# Remodelling a nanobody surface against the resolvase RuvX

The target is RuvX, a Holliday junction resolvase from Eubacterium, and the binder is a nanobody. It is changed step by step, with each variant compared to the best sequence so far, called the parent sequence here. Nothing below was measured: the structures come from a prediction model, and the effect of each sequence change is inferred from how that model scores the interface.

Target sequence: MKIMSIDYGDVRTGIAISDIRGILASPLCVIKESYQPKLVDKIIELINENKIEKIVIGLPRNMDGSYGYRCDDCRSLGQAISEKINIDIEFEDERLTTVMAHNILSDNNVRGAKRKQTVDAVSAVMILQSYLDKNR

Starting nanobody sequence: QVQLVESGGGLVQAGGSLRLSCAASGITSSISFMGWYRQAPGKERELVAGIITLIGRTYYADSVKGRFTISRDNAKNTVYLQMNSLKPEDTAVYYCAATLFGDPDYYYWGQGTQVTVSS

Modelled complex:
Amino acid sequence: MKIMSIDYGDVRTGIAISDIRGILASPLCVIKESYQPKLVDKIIELINENKIEKIVIGLPRNMDGSYGYRCDDCRSLGQAISEKINIDIEFEDERLTTVMAHNILSDNNVRGAKRKQTVDAVSAVMILQSYLDKNR
Amino acid sequence: QVQLVESGGGLVQAGGSLRLSCAASGITSSISFMGWYRQAPGKERELVAGIITLIGRTYYADSVKGRFTISRDNAKNTVYLQMNSLKPEDTAVYYCAATLFGDPDYYYWGQGTQVTVSS
Repeated sequence: MKIMSIDYGDVRTGIAISDIRGILASPLCVIKESYQPKLVDKIIELINENKIEKIVIGLPRNMDGSYGYRCDDCRSLGQAISEKINIDIEFEDERLTTVMAHNILSDNNVRGAKRKQTVDAVSAVMILQSYLDKNR
Repeated sequence: QVQLVESGGGLVQAGGSLRLSCAASGITSSISFMGWYRQAPGKERELVAGIITLIGRTYYADSVKGRFTISRDNAKNTVYLQMNSLKPEDTAVYYCAATLFGDPDYYYWGQGTQVTVSS
């Protein structure tokens, strides 16, 4: 089963995909788009191009476990996708993912402009890999 | 052009150890995955161990957990597979594999190195 993860951001949205066996997450791209209807169209194009069968959207929580307005935006993204394509959509809790991504990048000597683009992709990879490991 | 060069294969008795290495050159973007697949006679190529380099996460097939250890030299785009407590069923051609950011479905492969474990 080929699975895509989405790390939805205001300006930059990270995309990762699994291998066909659902074992490994790999970064696919970062979409620079702040207008959600256009972002949805680009995501649907990627779904079709990569023959994706399931989507996992990262669902950020506050440190106290409550849901903020960003979680509403993520659910809105999921709803908008489901209105245009028949695909399974799940949400994955992603507390502290950005901090962990920066720590991982420092450990791997990623710097500069590549760091910004790679951070966005790392979060999507982390979301997907966590999902794959739990659902093996 | 991306090239993967493997070394360290050979013949070893059961219970022994081998260390494989794989060096990547010609890299044009960030490596997203490096790891090892193996293919035994009459079987499909299977993922043995790997590192998702962007997040530092390691993967091991259930059949090798606790016996094999993958490591990476961050400065050299090189991965190592330490194979301990080898069993005859570990006999296979071992292939280094890598993917790059932006094209995760395109795998670069090494030529393969034979590992033979005798009883």

The binding site on RuvX has two characters. Its middle is greasy: Leu24 and Pro27 on one side, and the helix residues Ile104, Val122, Val125 and Met126 on the other. Its rim is polar and charged, with Lys2 and Asp19 at one end and Asp133 and Arg136 at another. In the starting model, the nanobody's CDR2 lies across the helices, with Leu54 and Ile55 on the greasy patch and Arg57 in a salt bridge with the target's Asp133. Its CDR3 covers the strand side, where Phe101 packs against Pro27 and Asp105 pairs with Lys2. Phe33 of CDR1 rests on Leu24.

1. What does lysine in place of Arg57 in CDR2, together with alanine in place of Gly102 in CDR3, do to binding? Result: it is predicted to weaken binding, so the parent sequence stays as it was. In the parent, Arg57 forms a salt bridge with the target's Asp133, while Gly102 only grazes Pro27 and Leu28. The model doesn't place either new residue with confidence, so their contacts can't be read. Lysine keeps the positive charge, which leaves the added side chain at 102 as a possible culprit, but the pair doesn't separate the two.

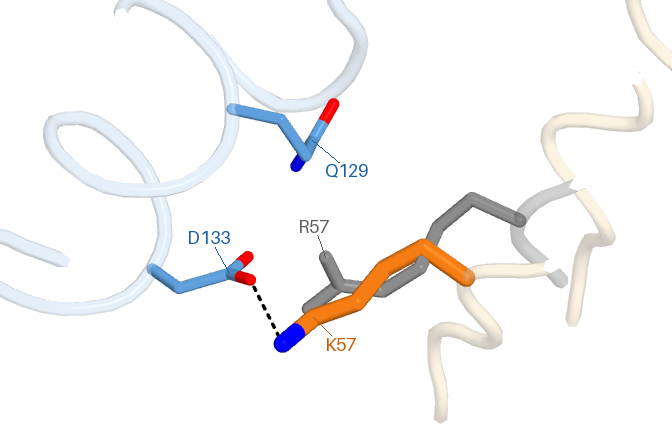
Close-up of lysine (orange) in place of Arg57 (gray), with target residues Gln129 and Asp133 in blue. These views use one predicted model apiece and draw its polar contacts as dashes; the discussion ignores those that don't recur across predictions.

2. After asparagine replaces Leu54 in CDR2, how well does this binder bind? Result: probably less well than before, by the model's estimate, and the mutation is dropped. Leu54 packs against Pro27, Thr118 and Val122 of the target. The position of the asparagine is uncertain in the model. A likely reason for the decline is polarity: an amide is a poor substitute for a greasy side chain on a mostly greasy surface.

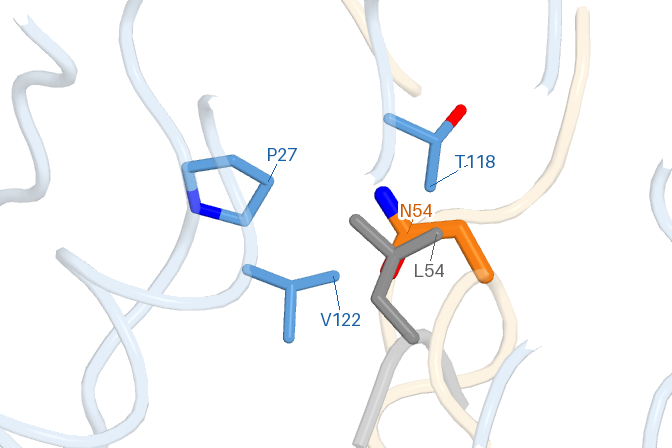
Close-up of asparagine in place of Leu54, with target residues Pro27, Thr118 and Val122.

3. Explain how leucine in place of Ile52 in CDR2, combined with asparagine in place of Gly102 in CDR3, changes binding to the target. Result: it erodes binding, according to the prediction, and the parent sequence is kept. Ile52 packs on the target's Leu24 and Gln129, and Gly102 sits lightly by Pro27 and Leu28. Neither replacement has a dependable position in the model. Leucine is as greasy as isoleucine but shaped differently, so fit may matter at 52; the new side chain at 102 could equally be responsible.

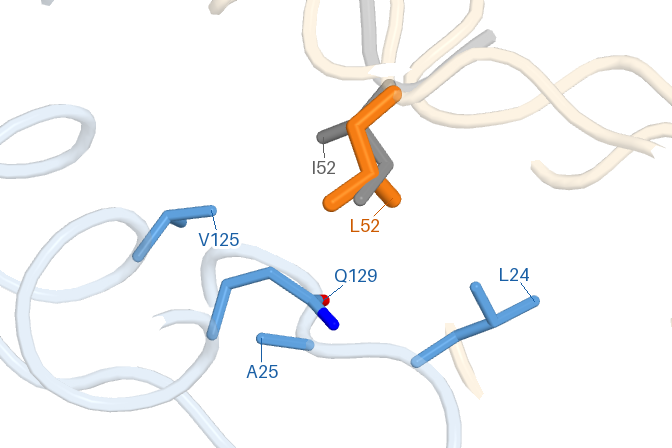
Close-up of leucine in place of Ile52, with target residues Leu24, Ala25, Val125 and Gln129.

4. Would the binder bind better or worse after proline replaces Phe101 in CDR3? Result: better, the model predicts, and proline at 101 joins the parent sequence. Phe101 packs on the target's Pro27, Gln117 and Ala121; Pro101 keeps only Pro27. Elsewhere, the binder's Tyr37 gains a hydrogen bond to Arg21, and Pro104 now packs on Ser18 and Asp19, though it loses Leu28. Ser32 and Leu47 also let go of Pro27 and Leu24. One inference is that the smaller side chain lets the neighboring CDR3 residues settle closer to the strand side.

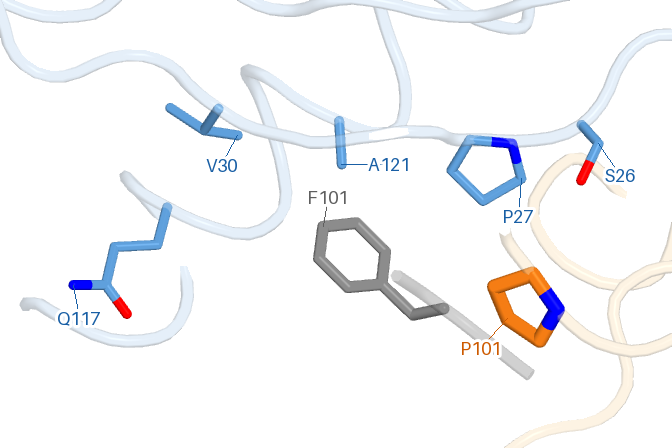
Close-up of proline in place of Phe101, with target residues Ser26, Pro27, Val30, Gln117 and Ala121.

5. Tell me whether methionine in place of Ile55 in CDR2, with lysine in place of Asp105 in CDR3, leaves the binder binding the target better or worse than the parent sequence. Result: much worse, by prediction, so neither mutation is kept. Ile55 packs on the target's Val125, Met126 and Gln129. Asp105 pairs with Lys2, packs on Asp19 and Ile20, and its side chain hydrogen-bonds to the backbone of Ile20. The variant's own contacts are too uncertain to describe. Lysine at 105 would put a positive charge where the target already has Lys2, a plausible cause of much of the loss, although the change at 55 may contribute.

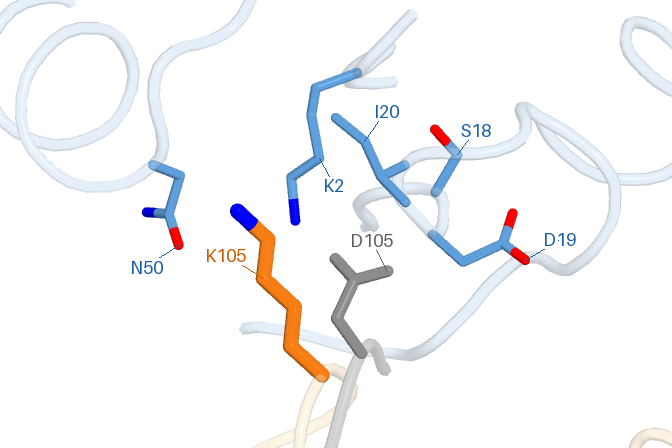
Close-up of lysine in place of Asp105, the variant laid onto the parent's pose, with target residues Lys2, Ser18, Asp19, Ile20 and Asn50.

6. What does alanine in place of Leu54 in CDR2, made together with arginine in place of Asp103 in CDR3, do to binding? Result: it is predicted to strengthen binding, and both mutations are carried forward. Leu54 packs on the target's Pro27 and Val122, whereas Ala54 makes only light contact with Val122 and Val125. Asp103 has no lasting contact with RuvX, and Arg103 just grazes Ser26. The visible contacts shrink rather than grow, so they don't explain the gain, and it can't be assigned to one mutation.

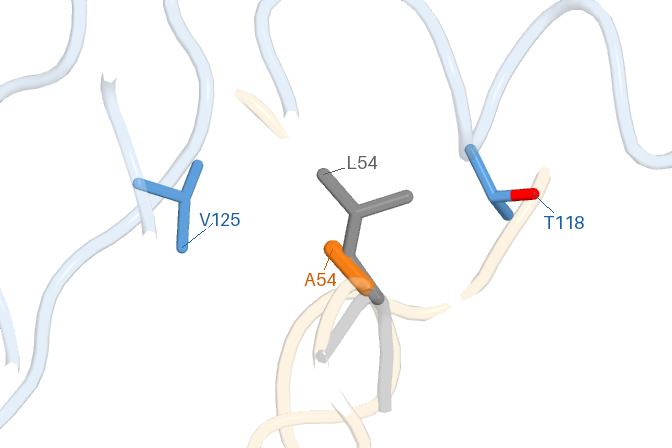
Close-up of alanine in place of Leu54, the parent laid onto the variant's pose, with target residues Thr118 and Val125.

7. After isoleucine replaces Thr53 in CDR2, how well does this binder bind? Result: probably about as well as before, in the model's view, and the parent sequence is unchanged. Neither Thr53 nor Ile53 has a steady contact with the target. With nothing on RuvX to press against, a greasier side chain has little to gain here.

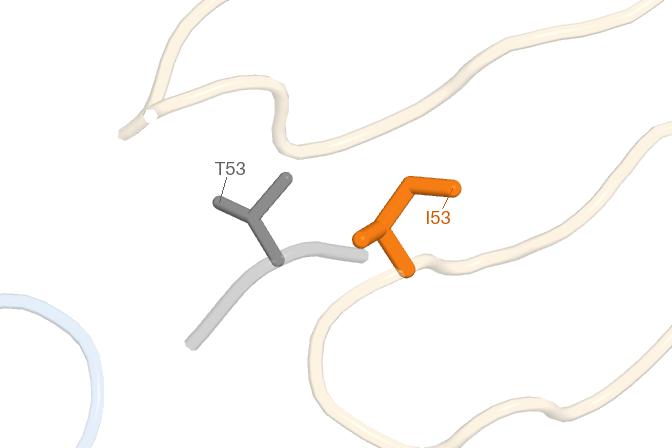
Close-up of isoleucine in place of Thr53, with no target residue near enough to be drawn.

8. Explain how threonine in place of Ser30 in CDR1, along with lysine in place of Arg57 in CDR2, changes binding to the target. Result: it erodes binding, the model suggests, and both mutations are set aside. Residue 30 has no steady contact with the target before or after. Lys57 preserves the salt bridge that Arg57 makes with Asp133. The contacts therefore don't account for the decline.

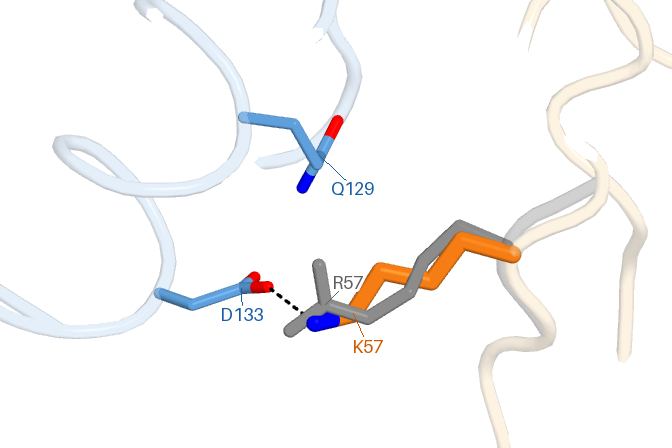
Close-up of lysine in place of Arg57, the parent laid onto the variant's pose, with target residues Gln129 and Asp133.

9. Would the binder bind better or worse after leucine replaces Ala54 in CDR2 and serine replaces Pro101 in CDR3? Result: far worse, apparently, as the model has it, so the parent keeps alanine and proline. Leu54 regains packing on the target's Pro27 and Val122, and the binder's Ile55 adds Ile104. Meanwhile Ser101 only skims Ser26 and Pro27, where Pro101 had packed on Pro27. Small, polar serine may offer that proline too little, but the pair can't show which mutation costs more.

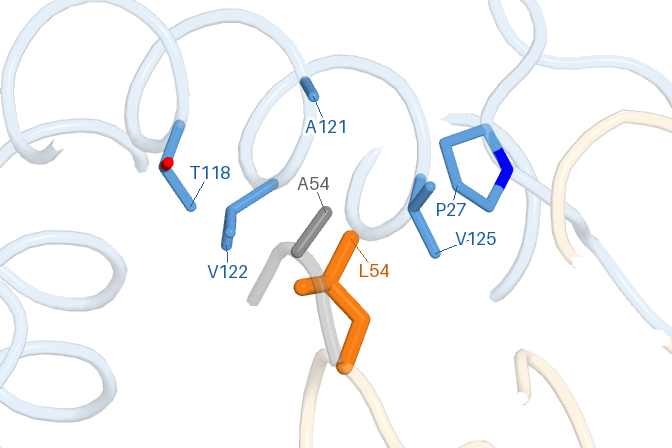
Close-up of leucine in place of Ala54, with target residues Pro27, Thr118, Ala121, Val122 and Val125.

10. Tell me whether methionine in place of Phe33 in CDR1, paired with leucine in place of Ile55 in CDR2, leaves the binder binding the target better or worse than the parent sequence. Result: much worse, on the model's reading, and the parent sequence stands. Phe33 packs on the target's Leu24, and Ile55 on Val125, Met126 and Gln129. The model is unsure where either replacement goes. Both new residues are greasy, so lost greasiness is not the obvious problem; shape may be, with methionine lacking the aromatic ring.

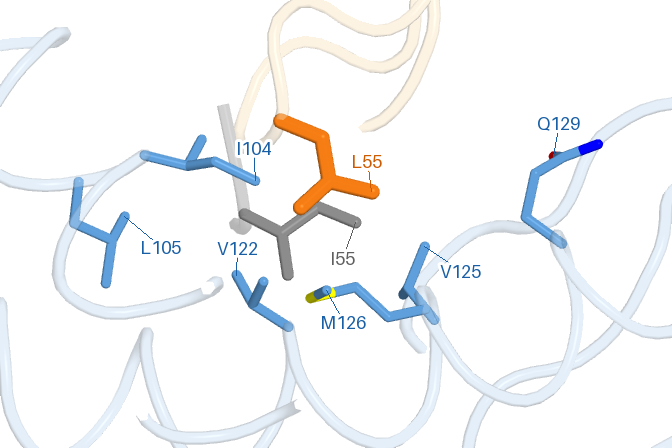
Close-up of leucine in place of Ile55, with target residues Ile104, Leu105, Val122, Val125, Met126 and Gln129.

11. What does aspartate in place of Ser29, together with tyrosine in place of Phe33, both in CDR1, do to binding? Result: nothing notable; binding is predicted to hold steady, and the parent is retained. Residue 29 has no steady contact with RuvX either way. Tyr33 still packs on Leu24, probably because it keeps the aromatic ring. Around it, the binder's Tyr59 swaps packing on Ile23 and Arg136 for hydrogen bonds to Gln129 and Asp133, while Tyr37 loses its bond to Arg21.

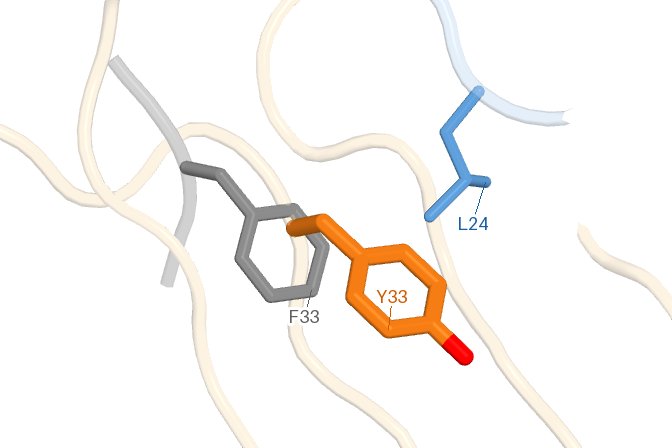
Close-up of tyrosine in place of Phe33, with target residue Leu24.

12. After proline replaces Thr58 in CDR2 and asparagine replaces Tyr106 in CDR3, how well does this binder bind? Result: probably better than before, the model indicates, and both mutations enter the parent sequence. Neither position has a steady contact with the target, before or after. The gain may come indirectly, through the shape of the loops, but the contacts at these positions don't explain it or say which mutation matters.

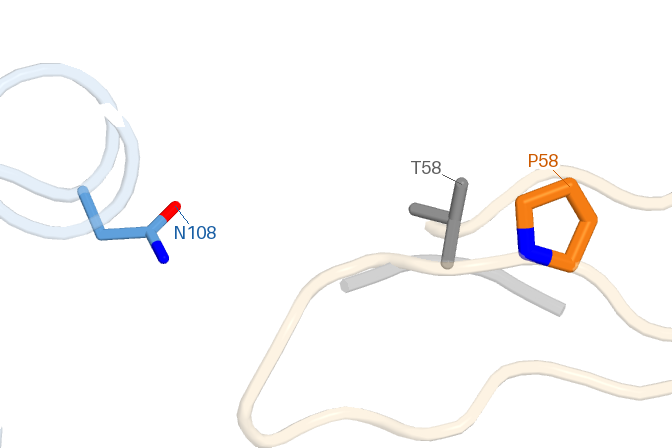
Close-up of proline in place of Thr58, with target residue Asn108.

13. Explain how lysine in place of Arg57 in CDR2, this time alone, changes binding to the target. Result: it leaves binding as is, by the model's estimate, and arginine stays in the parent. Arg57 packs on the target's Gln129 and forms the salt bridge with Asp133; Lys57 loses the packing but keeps the salt bridge. The shared positive charge is probably what counts. The earlier declines with this lysine came with a second mutation and in earlier parents, so they need not be its doing.

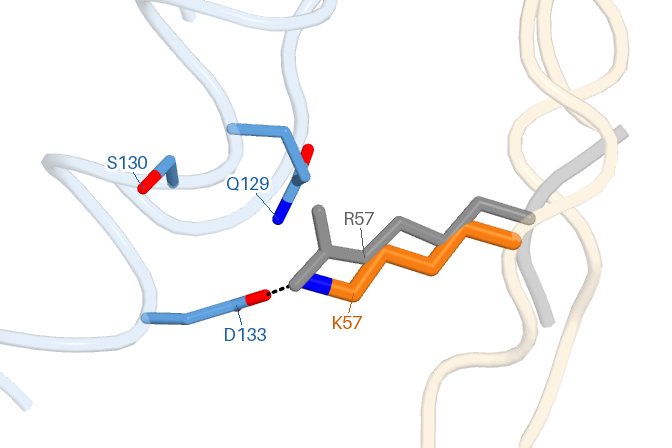
Close-up of lysine in place of Arg57, with target residues Gln129, Ser130 and Asp133.

14. Would the binder bind better or worse after alanine replaces Pro104 and glycine replaces Asp105, both in CDR3? Result: far worse, it is predicted, and the parent sequence is kept. Pro104 packs on the target's Ile17, Ser18, Asp19 and Ser26. Asp105 forms the salt bridge with Lys2 and the side-chain hydrogen bond to the backbone of Ile20. The variant's contacts can't be read reliably, but glycine has no side chain to supply that charge. Alanine's smaller surface may add to the loss.

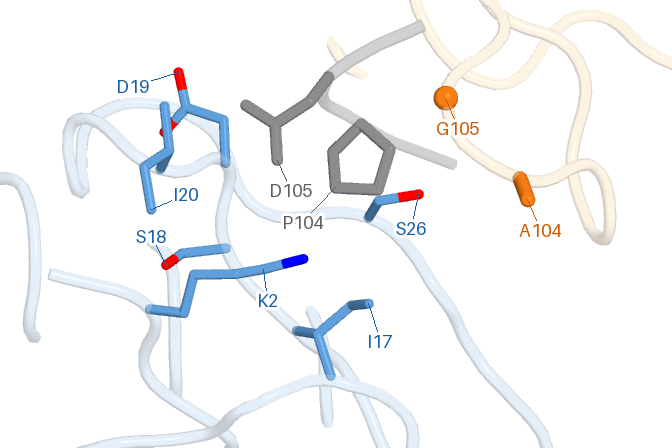
Close-up of alanine in place of Pro104 and glycine in place of Asp105, the variant laid onto the parent's pose, with target residues Lys2, Ile17, Ser18, Asp19, Ile20 and Ser26.

15. Tell me whether leucine in place of Ala54 in CDR2, with phenylalanine in place of Pro101 in CDR3, leaves the binder binding the target better or worse than the parent sequence. Result: much worse, the model predicts, so alanine and proline remain. Both large residues pack: Leu54 on the target's Pro27 and Val122, Phe101 on Pro27, Thr118 and Ala121. But the backbone of the binder's Gly102 loses its hydrogen bonds to Ser26 and Pro27, and the backbone of Tyr60 loses one to Arg136. Extra bulk may push the loops away from these polar contacts, though which residue does so is not isolated.

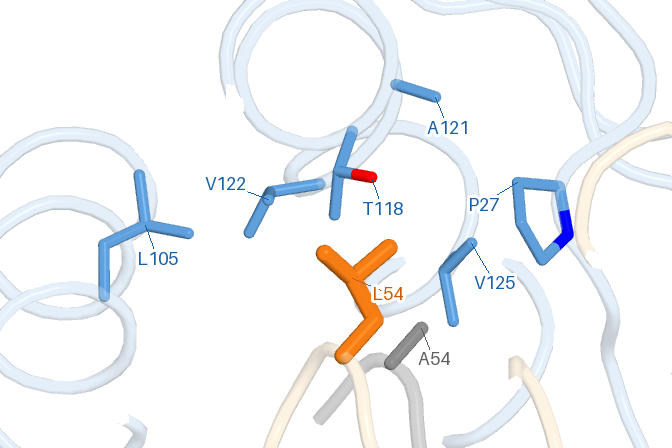
Close-up of leucine in place of Ala54, with target residues Pro27, Leu105, Thr118, Ala121, Val122 and Val125.

16. What does tyrosine in place of Gly102 in CDR3 do to binding? Result: it is predicted to weaken binding greatly, and glycine stays. Through its backbone, Gly102 hydrogen-bonds to the target's Ser26 and Pro27. Tyr102 keeps the Pro27 bond and packs on Pro27 and Leu28, but the Ser26 bond goes. The binder's Tyr37 also loses Arg21, and Pro104 loses Ser18 and Asp19. The likely reason is size: there seems to be little room for a large side chain so close to the strand.

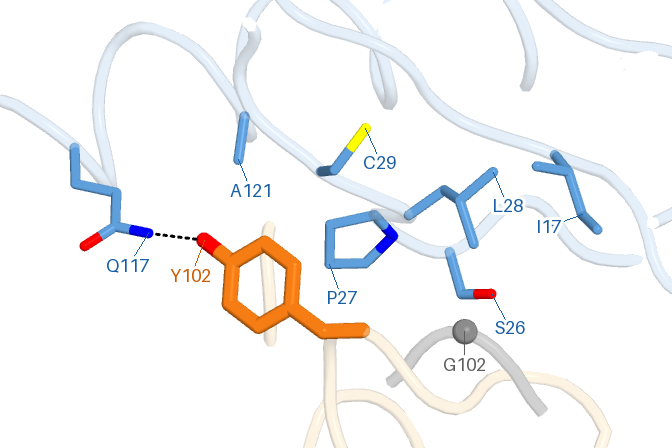
Close-up of tyrosine in place of Gly102, with target residues Ile17, Ser26, Pro27, Leu28, Cys29, Gln117 and Ala121.

17. After asparagine replaces both Arg57 in CDR2 and Asp105 in CDR3, how well does this binder bind? Result: probably far less well than before, on the model's evidence, and neither mutation is adopted. Arg57 pairs with the target's Asp133, and Asp105 with Lys2. The new side chains have no trustworthy placement. Asparagine is polar but uncharged, so neither salt bridge can form, which is the simplest explanation for the loss, though not how it divides between the two sites.

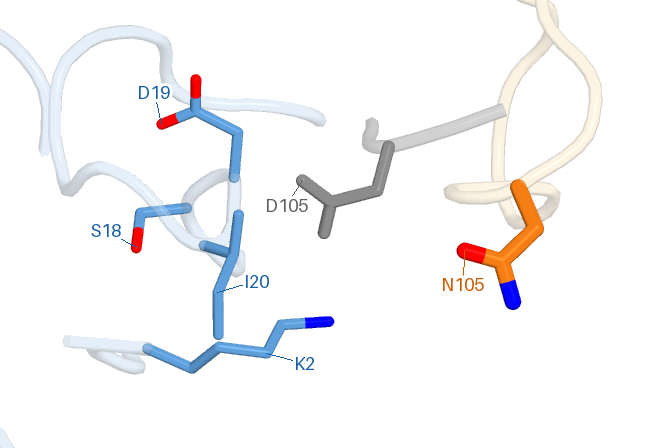
Close-up of asparagine in place of Asp105, the variant laid onto the parent's pose, with target residues Lys2, Ser18, Asp19 and Ile20.

The best design overall is therefore the parent left by the twelfth variant. It carries alanine at 54, proline at 58, proline at 101, arginine at 103 and asparagine at 106, and it is predicted to bind far better than the starting nanobody.

Final nanobody sequence: QVQLVESGGGLVQAGGSLRLSCAASGITSSISFMGWYRQAPGKERELVAGIITAIGRPYYADSVKGRFTISRDNAKNTVYLQMNSLKPEDTAVYYCAATLPGRPDNYYWGQGTQVTVSS

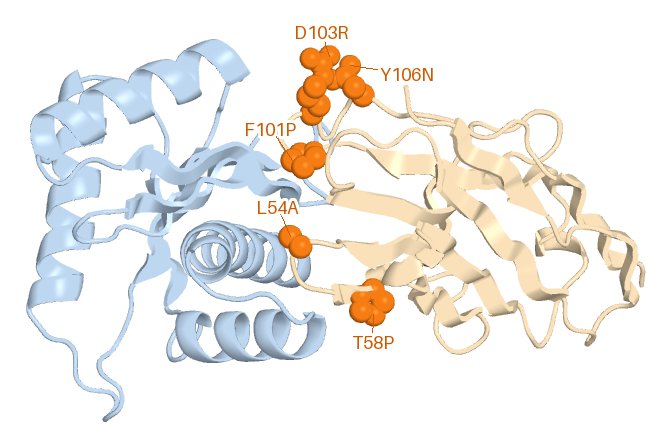
The whole final complex, with RuvX in pale blue, the nanobody in pale orange, and the side chains that differ from the start as orange spheres.

What does this target want from a binder? The predictions favor charge at two anchor points. Position 57 needs a positive side chain facing Asp133: lysine alone does about as well as arginine, while asparagine appears only in a much weaker pair. Position 105 favors aspartate, facing Lys2 and the backbone of Ile20. Lysine, glycine and asparagine there all go with large predicted losses, though always alongside another mutation.

Between these anchors, the greasy patch seems to reward fit over bulk. Position 33 favors an aromatic ring on Leu24, and isoleucine is the safer choice at 52 and 55, with the caution that their replacements were tested only in pairs. At 54, asparagine alone is unfavorable, and the small, nonpolar alanine belongs to the best design. Proline at 101 helps on its own, and returning to leucine at 54 while also changing 101 is costly.

Near Ser26 and Pro27, the predictions favor glycine at 102, where a large tyrosine is strongly unfavorable, and proline at 104 is worth keeping. The gain from proline at 58 with asparagine at 106 is worth having but remains unexplained. Above all, more packing is not a reliable guide here: a larger side chain can add contacts of its own while the interface around it loses better ones.